# Mutations at the interface of a minibinder with a PglD N-terminal domain-containing protein

The target was a PglD N-terminal domain-containing protein from Bacteroidota.

Target sequence, possibly a single domain: MTQLFFSEYEEAESGIPLVIFGAGGLGREVLLLVQQLNAATAPAAWNVRGFYDDHAPATATVAGLPYLGTSADLNATPEPLAVAVAVGSPASRAAVVARLTSGQLSFPVLVHPQVALAPRQRIAVGEGSIIQQGCFLTCDITLGRFVLLNLGCTIGHDAVLGDFSSLMPHANVSGATQLGAGTYLGTNTTVIQGIIIGENTIIGAGAVVVRNLPANITAVGVPAKAIGC

Starting binder sequence: MRFRFKTVEEAEKLQRKQAEFILRQLNKANGTDFELKLIDIEEEKLEDGSIYKFTFAFFDKDGELVISFSNPGFVPNQ

A model of the two together, with the target as the first chain:
């Protein structure tokens, strides 16, 4: 059953070695993204080696690829690797990135091939950010480092999303919105134009944010209001 | 915590290759012919080397910015 391993195989056509940190559901979704990127080009840009996670999965393989170890094992890599950090929670994703200290690691931007690009769009994207299928970005947008735009998000003009922000599927931010670092927008949330949301604030699924929100709270509902206090 | 490179030139070469793959994938998927340029290199000096942040960008045929992205790379002191 053992295949001949092509790790000894070093040609330029094999693509850039890439691993996925996060062996859960989002990790499998990011694998699908990378496979779709590879199918959109020839030769394939990414050579996906497998998954890392600090909690070993139940099986030795994840979506047909090996589990390769923990963050400690990834830090010990003898070769340069591109890393996609597929961890949904902003705080957890930031903690993972902080632990991945090897100078051998890079964190490329991954943009789904069906995300439309247009002339004069003026989008800036920080390292490690992932833009999933179905996202619509307009113009003059700034995404920080390690921002996650999950499936079907809409980002309006002049929006600024801070580092490690997570937008779950179908989260929609209107023009001139500012999201602080580490914000989390649950599935199917809406933020109206001109809103500022402070760092680390969590917006519950289905909420509609109609007023600025301070840092470090959780808000839910229509209209979104702080909970727990 | 970043790619380690012997020189700034080696760091730029790898980062350009990654950006070129992204460009090729997106041009094919969108039916576009955007062009890649390196538009900025920032250096942050550390005690044991420097972090270089490369900003690559896609430009349309009129020379207008479509999208940009940045990746750092570490170059140790010699």
């Amino acid at each position: 059953m053992t295949q001949l391993f092509f790790s000894e195989y070093e040609e330029a056509e094999s693509g850039i070695p890439l691993v996925i940190f996060g062996a859960g559901g989002l990790g499998r979704e990011v694998l699908l993204l990378v496979q779709q990127l590879n199918a959109a080009t020839a030769p394939a840009a990414w050579n996906v080696r497998g998954f890392y996670d600090d909690h070993a999965p139940a099986t030795a393989t994840v979506a047909g690829l090996p589990y390769l170890g923990t963050s400690a094992d990834l830090n010990a890599t003898p070769e340069p690797l591109a890393v996609a950090v597929a961890v949904g929670s902003p705080a957890s994703r930031a903690a993972v990135v902080a632990r991945l200290t090897s100078g051998q690691l890079s964190f490329p931007v991954l943009v789904h091939p069906q995300v439309a690009l247009a002339p004069r769009q003026r989008i800036a994207v920080g390292e490690g950010s992932i833009i999933q299928q179905g996202c619509f970005l307009t113009c003059d947008i700034t995404l920080g480092r390690f921002v996650l735009l999950n499936l079907g998000c809409t980002i309006g003009h002049d929006a600024v999303l801070g580092d490690f922000s997570s937008l779950m599927p179908h989260a929609n931010v209107s023009g001139a919105t500012q999201l602080g670092a580490g914000t989390y927008l649950g599935t199917n949330t809406t933020v109206i134009q001109g809103i500022i949301i402070g760092e680390n604030t969590i917006i519950g699924a289905g909420a509609v944010v109609v007023r600025n929100l301070p840092a470090n709270i959780t808000a839910v509902g229509v209209p979104a209001k702080a909970i727990g206090c | 915590m970043r790619f380690r490179f012997k020189t700034v030139e080696e760091a730029e070469k790898l980062q350009r290759k990654q950006a070129e793959f992204i460009l090729r994938q997106l041009n094919k998927a969108n039916g576009t012919d955007f062009e890649l340029k390196l538009i900025d290199i920032e250096e942050e000096k550390l005690e044991d080397g420097s972090i270089y942040k490369f900003t690559f960008a896609f430009f349309d045929k009129d020379g207008e910015l479509v999208i940009s992205f940045s990746n750092p790379g570490f170059v140790p002191n010699q």

All structures and binding outcomes described here were computed, and none was measured.

## The strand and the contacts around target L117

Candidate 1 introduced F34Y/F69I into the starting binder. F34, in a loop, had rested against target L117 and A118, while F69, in the third strand, had covered target V109 and V125. The predicted effect was positive, and this candidate became the running best.

Y34 formed a hydrogen bond to the backbone of target L117, and I69 retained only the contact with target V109. In the binder's helix, F21 gained target A44 and W46, Q25 hydrogen-bonded to that same tryptophan, and K28 lost target A40. Tyrosine may have helped by giving an exposed backbone group a partner, but neither mutation was tested alone.

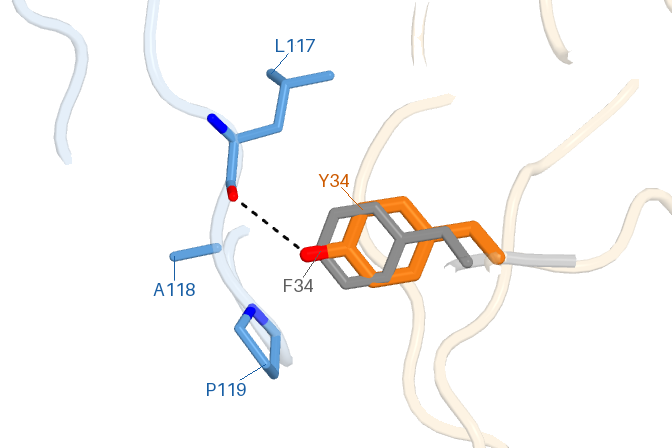
Binder mutation F34Y, with the old side chain in gray, the new one in orange, and target L117, A118 and P119 in blue. Throughout, dashed lines are the polar contacts of just the one model drawn; the discussion ignores those that don't recur across predictions.

Candidate 2 added L26T/N71M. The helix residue L26 had lain against target V111 and L117, and the strand residue N71 had only grazed target F107 and E127. This candidate was expected to be a stronger binder, so both mutations were carried forward.

T26 kept target L117 but not V111, and M71 settled against target E127. Binder K17 and I22 picked up target I16 and V109, respectively, and binder R24 hydrogen-bonded to the backbone of target P43. Some helix contacts disappeared, including the bond from Q25 to target W46. A smaller residue at position 26 may have let the helix sit differently, although this comparison could not separate the mutations.

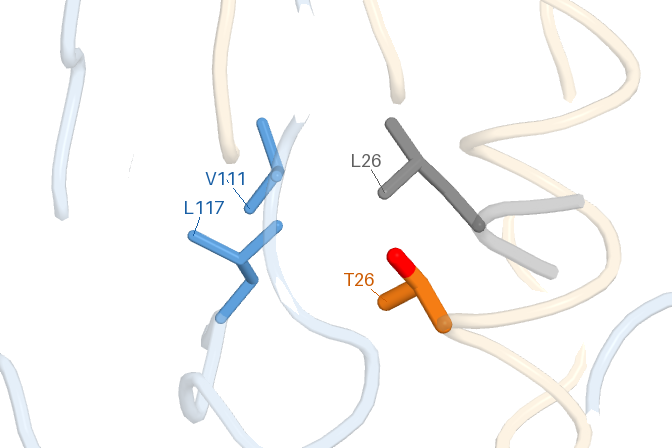
Binder mutation L26T beside target V111 and L117.

## The loops facing target R122 and S106

Candidate 3 carried L65D, in the loop leading into the third strand. L65 had made backbone hydrogen bonds with target R120, Q121 and R122, and its side chain had leaned on the last of these. The predicted effect was strongly negative, and the running best was unchanged.

D65 kept the same partners, but the binder shifted on the target, so those contacts alone did not explain the loss. Aspartate might seem a natural match for arginine, yet an arginine also has a hydrocarbon stem, which leucine may have covered better.

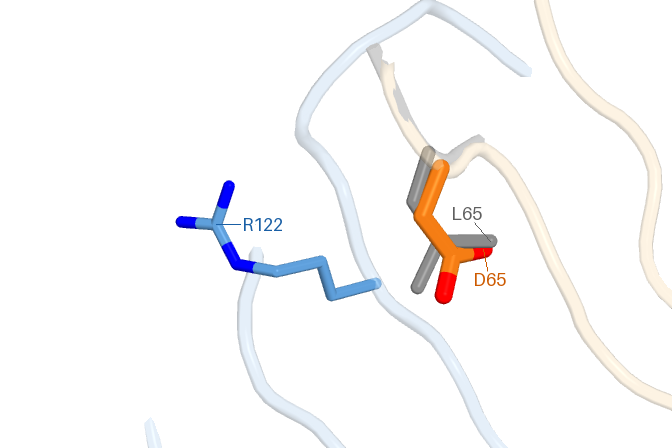
Binder mutation L65D next to target R122.

Candidate 4 made the mutation F3P in the N-terminal loop, where the phenylalanine had touched target P80, Q104, L105 and S106. It was expected to be a stronger binder and took over as the running best.

Of those partners, P3 kept only target S106, while binder A29 gained a contact with target P113. Proline restricts the backbone, and it may have held the loop in a suitable shape that was worth more than the ring's broader contact.

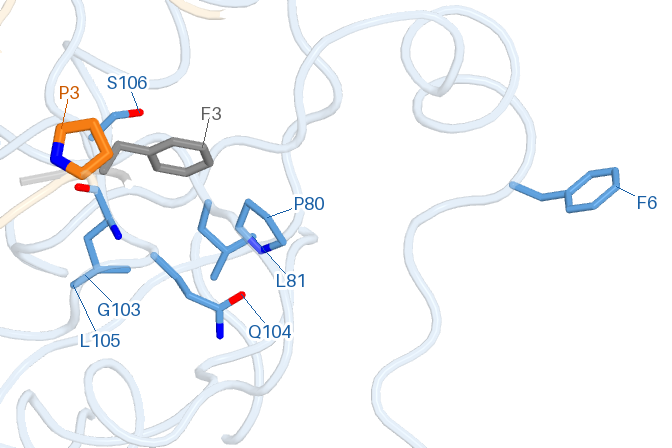
Binder mutation F3P among target residues including F6, P80, L105 and S106.

## The helix, the paired strand and the loop near target P119

Candidate 5 combined K28T/S68V. In the running best, K28 of the helix had touched target A40, and S68 had paired through its backbone with target I123 and V125. A much weaker binder was expected, and neither mutation was kept.

T28 hardly reached target A40. V68 preserved the backbone bonds and added a contact with target A124. Valine generally suits a strand, but its branched side chain might have crowded this one, or the loss of lysine's reach might have been the cost. The pair left the cause unresolved.

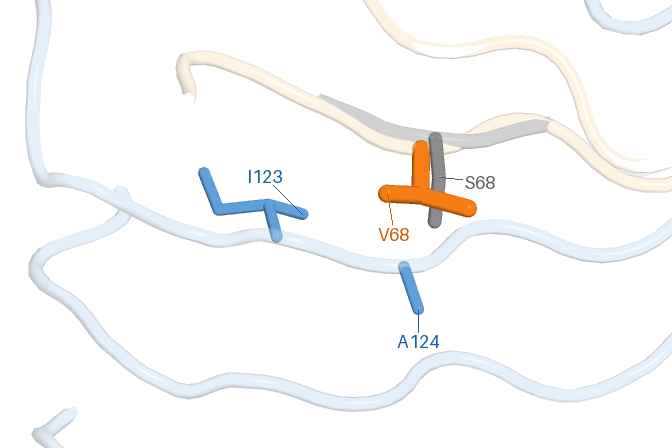
Binder mutation S68V alongside target I123 and A124.

In candidate 6, D60Y replaced a loop aspartate that had sat against target P119. The predicted effect was large and negative, so D60 stayed.

Y60 found no stable contact, and the binder moved. Binder R24 lost its bond to target P43, while binder A29 and E64 came away from target P113 and P119. Aromatic rings often stack well on proline, but this loop probably lacked the room or the orientation for it.

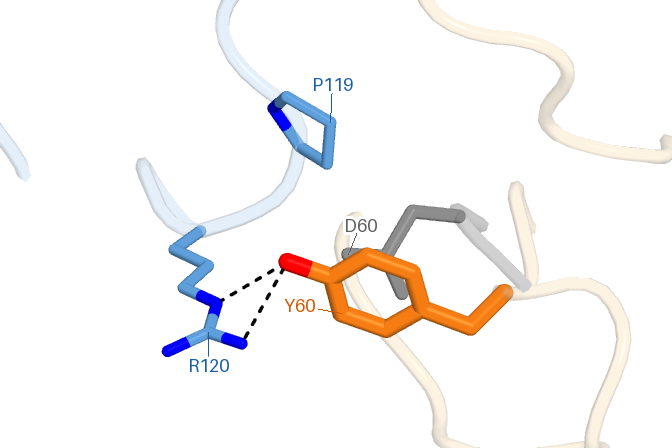
Binder mutation D60Y near target P119 and R120.

Candidate 7 tested R24F in the helix, where the arginine had hydrogen-bonded to the backbone of target P43. It was expected to be a weaker binder and was set aside.

F24 lay against target T41 instead. A phenyl ring cannot donate a hydrogen bond, and the exposed backbone of this target loop plausibly suited a flexible, polar side chain better.

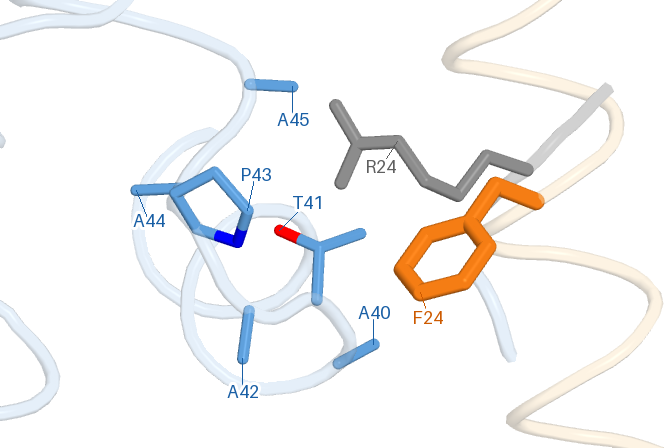
Binder mutation R24F facing the target segment from A40 to A45.

Candidate 8 paired Q18T/I67F. Q18, in the helix, had made only glancing contact with target I16, W46, A82, S106 and P108. I67, in the strand, had nestled among target L117, I123 and V125. The predicted effect was strongly negative, and the running best stood.

The candidate could not be placed reliably on the target, so its contacts were unknown. Phenylalanine may have been too bulky for the hydrophobic patch that held isoleucine, or the shorter, branched threonine may have fitted the helix poorly. Neither explanation was tested separately.

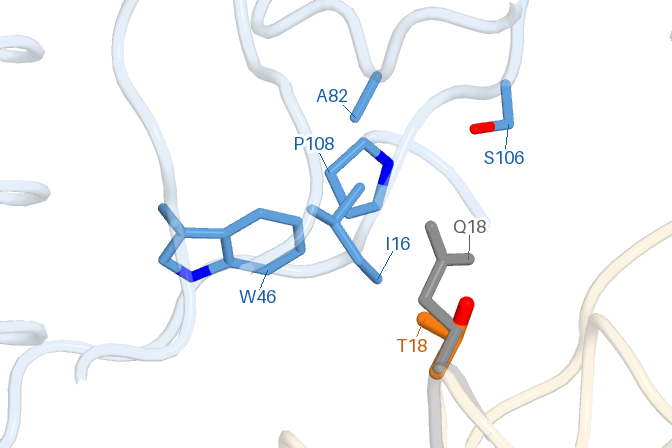
Binder mutation Q18T, with the variant overlaid on the earlier design's pose, near target I16, W46, A82, S106 and P108.

## The N-terminal loop and the entry to the strand

Candidate 9 introduced P3I at the loop position where proline had touched target S106. A weaker binder was expected, and proline was retained.

I3 reached target L105 as well as S106. Both isoleucine and phenylalanine thus touched more of this stretch than proline did and fared worse, which suggested that backbone shape mattered more here than hydrophobic coverage.

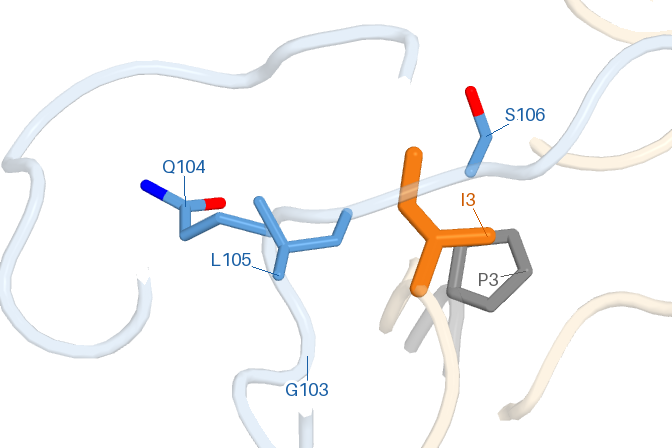
Binder mutation P3I beside target G103, Q104, L105 and S106.

Candidate 10 carried L65K. In the running best, the leucine had rested on target R122 and made a backbone hydrogen bond with target R120. The predicted effect was negative by a wide margin, and the mutation was dropped.

The binder changed position, and K65 formed a salt bridge with target E199. The bond from binder R24 to target P43 was lost, as was the contact of binder E64 with target P119. Charges of both signs at position 65 had now displaced the binder, suggesting that leucine's nonpolar contact helped to seat the strand.

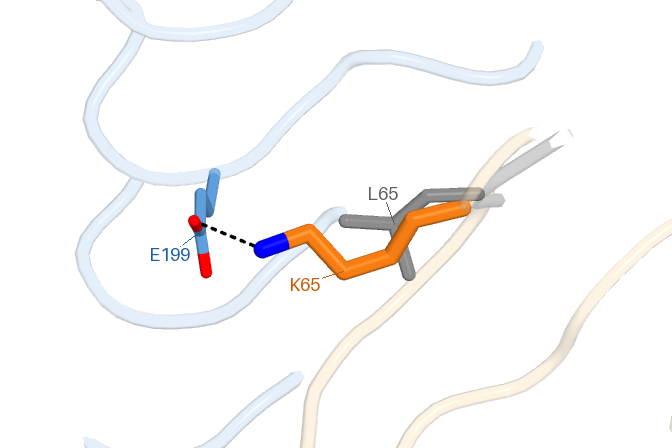
Binder mutation L65K near target E199, with the old binder overlaid on the new pose.

## The helix face and the contacts near target E127 and G103

Candidate 11 made the helix mutation Q25A. The glutamine had touched target L37 and T41 and had hydrogen-bonded to the backbone of the former. The predicted effect was positive, making this the new running best.

A25 only brushed target L37, A40, T41 and P113. Around it, binder I22 gained target V111 and binder K28 bonded to the backbone of target A39, while binder R24 gave up its bond to target P43. Alanine is small and favors helices, so it may have steadied the helix and let its neighbors fit more closely.

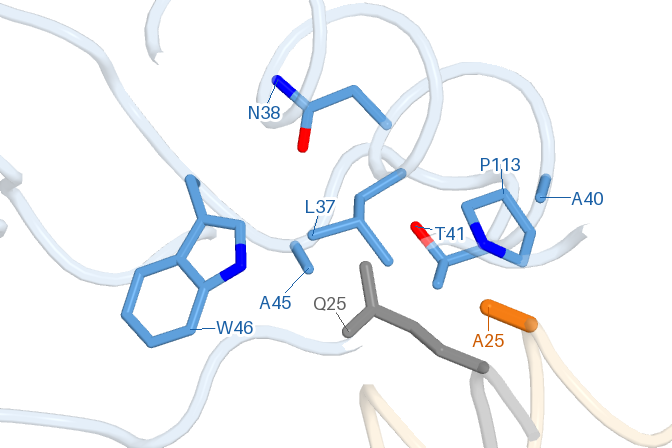
Binder mutation Q25A among target residues including L37, A40, T41 and P113.

Candidate 12 restored the starting residue with M71N, removing a methionine that had lain against target E127. The predicted effect was neutral, and M71 remained in the running best.

N71 made only faint contact with target F107, P108, V109, E127 and G128. The methionine therefore seemed to contribute little, pointing to L26T as the likelier source of the gain in candidate 2, though other positions had changed since then.

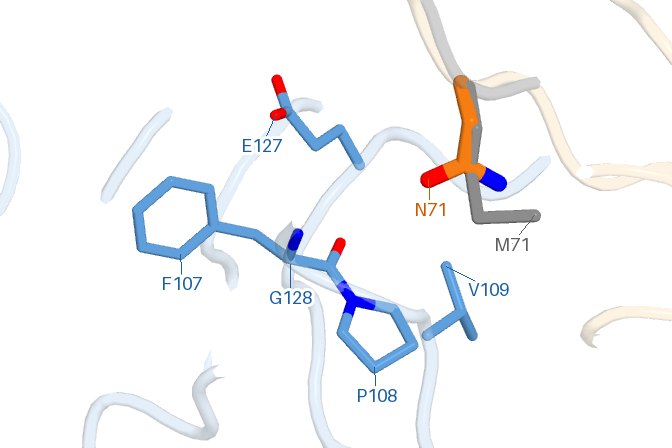
Binder mutation M71N near target F107, P108, V109, E127 and G128.

Candidate 13 placed R4T in the N-terminal loop. R4 had touched target Q3, F5 and G103, with a hydrogen bond to the glutamine and a backbone pairing with the glycine. The candidate was expected to bind about as well as the running best and did not replace it.

T4 kept both the contact and the backbone bond with target G103. Binder P3 and F5 lost target F6, and binder K6 lost target F5, while binder R24 gained a bond to the backbone of target T41. The contacts with the target's N-terminus appeared dispensable, unless that new bond offset their loss.

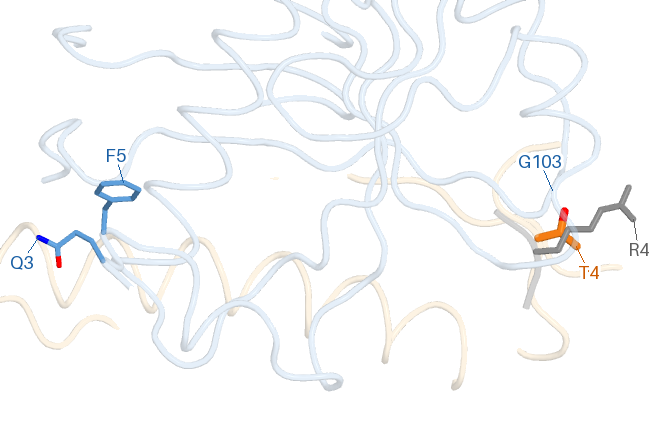
Binder mutation R4T beside target Q3, F5 and G103.

## The ends of the helix and the loop beside target R122

Candidate 14 combined N30D/L65F. N30, near the helix's C-terminal end, had hydrogen-bonded to the backbone of target V115. L65 had leaned on target R122 and paired with the target backbone from R120 to R122. This was expected to be a much weaker binder, and both mutations were discarded.

D30 lost the bond and scarcely met target L117. F65 still touched target R122 but no longer bonded to its backbone. Binder R24 gained bonds to the backbone of target T41 and P43, evidently too little to compensate. Aspartate cannot donate to a backbone carbonyl as asparagine can, and the bulky ring may have distorted the entry to the strand. Either or both could have caused the loss.

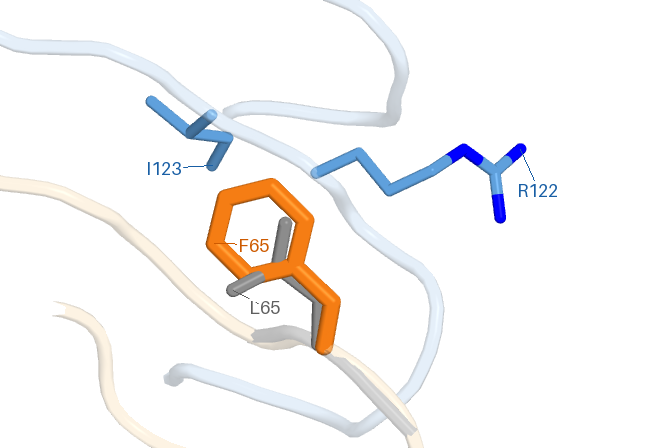
Binder mutation L65F next to target R122 and I123.

Candidate 15 carried E10V near the start of the helix, where the glutamate had touched target S7. Predicted binding was essentially unchanged, and E10 was kept.

V10 touched target E8 instead. Binder K6 lost target F5, and binder K28 lost its bond to target A39. The similar results for a charged and a nonpolar residue suggested a tolerant position at the rim of the interface.

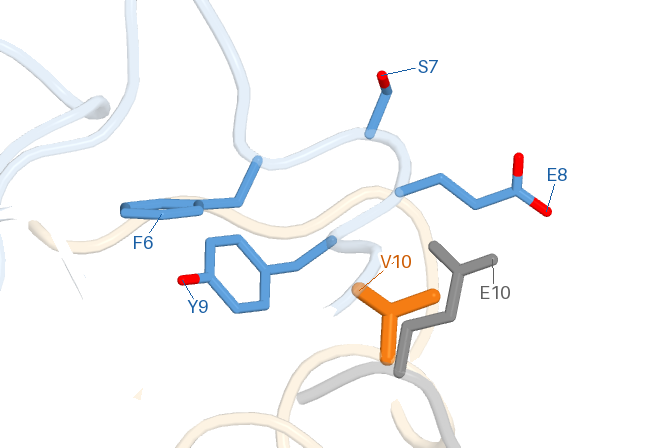
Binder mutation E10V facing target F6, S7, E8 and Y9.

## The whole interface

The best design overall was candidate 11, which carried F3P/Q25A/L26T/F34Y/F69I/N71M. It was expected to be a much stronger binder than the start, and its interface was modelled with confidence.

Final binder sequence: MRPRFKTVEEAEKLQRKQAEFILRATNKANGTDYELKLIDIEEEKLEDGSIYKFTFAFFDKDGELVISISMPGFVPNQ

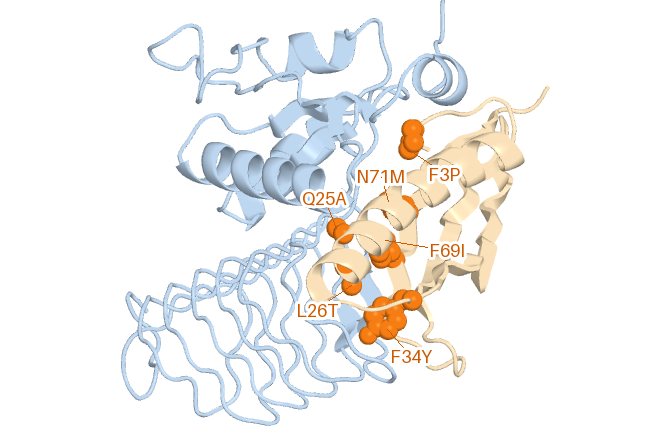
The final complex, with the target in pale blue, the binder in pale orange and the side chains that differ from the start as orange spheres.

The predictions favored a binder whose residues 65 to 70 paired, backbone to backbone, with the target between R120 and E127. Aliphatic side chains accompanied that pairing: L65 on target R122, V66 and I67 around target L117, and I69 on target V109. Beside the strand, the helix laid F21 against target I16, A45 and W46, and I22 against target V109 and V111. Small residues were preferred nearby, namely alanine at 25 and probably threonine at 26, and proline was the best residue tried at loop position 3. The best design also offered hydrogen bonds to the target backbone from N30 and Y34, although their separate value was not established. Binder positions 4, 10 and 71 tolerated the alternatives tried.

The predictions disfavored a charge of either sign at binder position 65 and the aromatic replacements of D60 and R24. They also went strongly against K28T/S68V, Q18T/I67F and N30D/L65F as pairs. Overall, they favored side chains that left the strand and helix well seated over those that merely touched more of the target.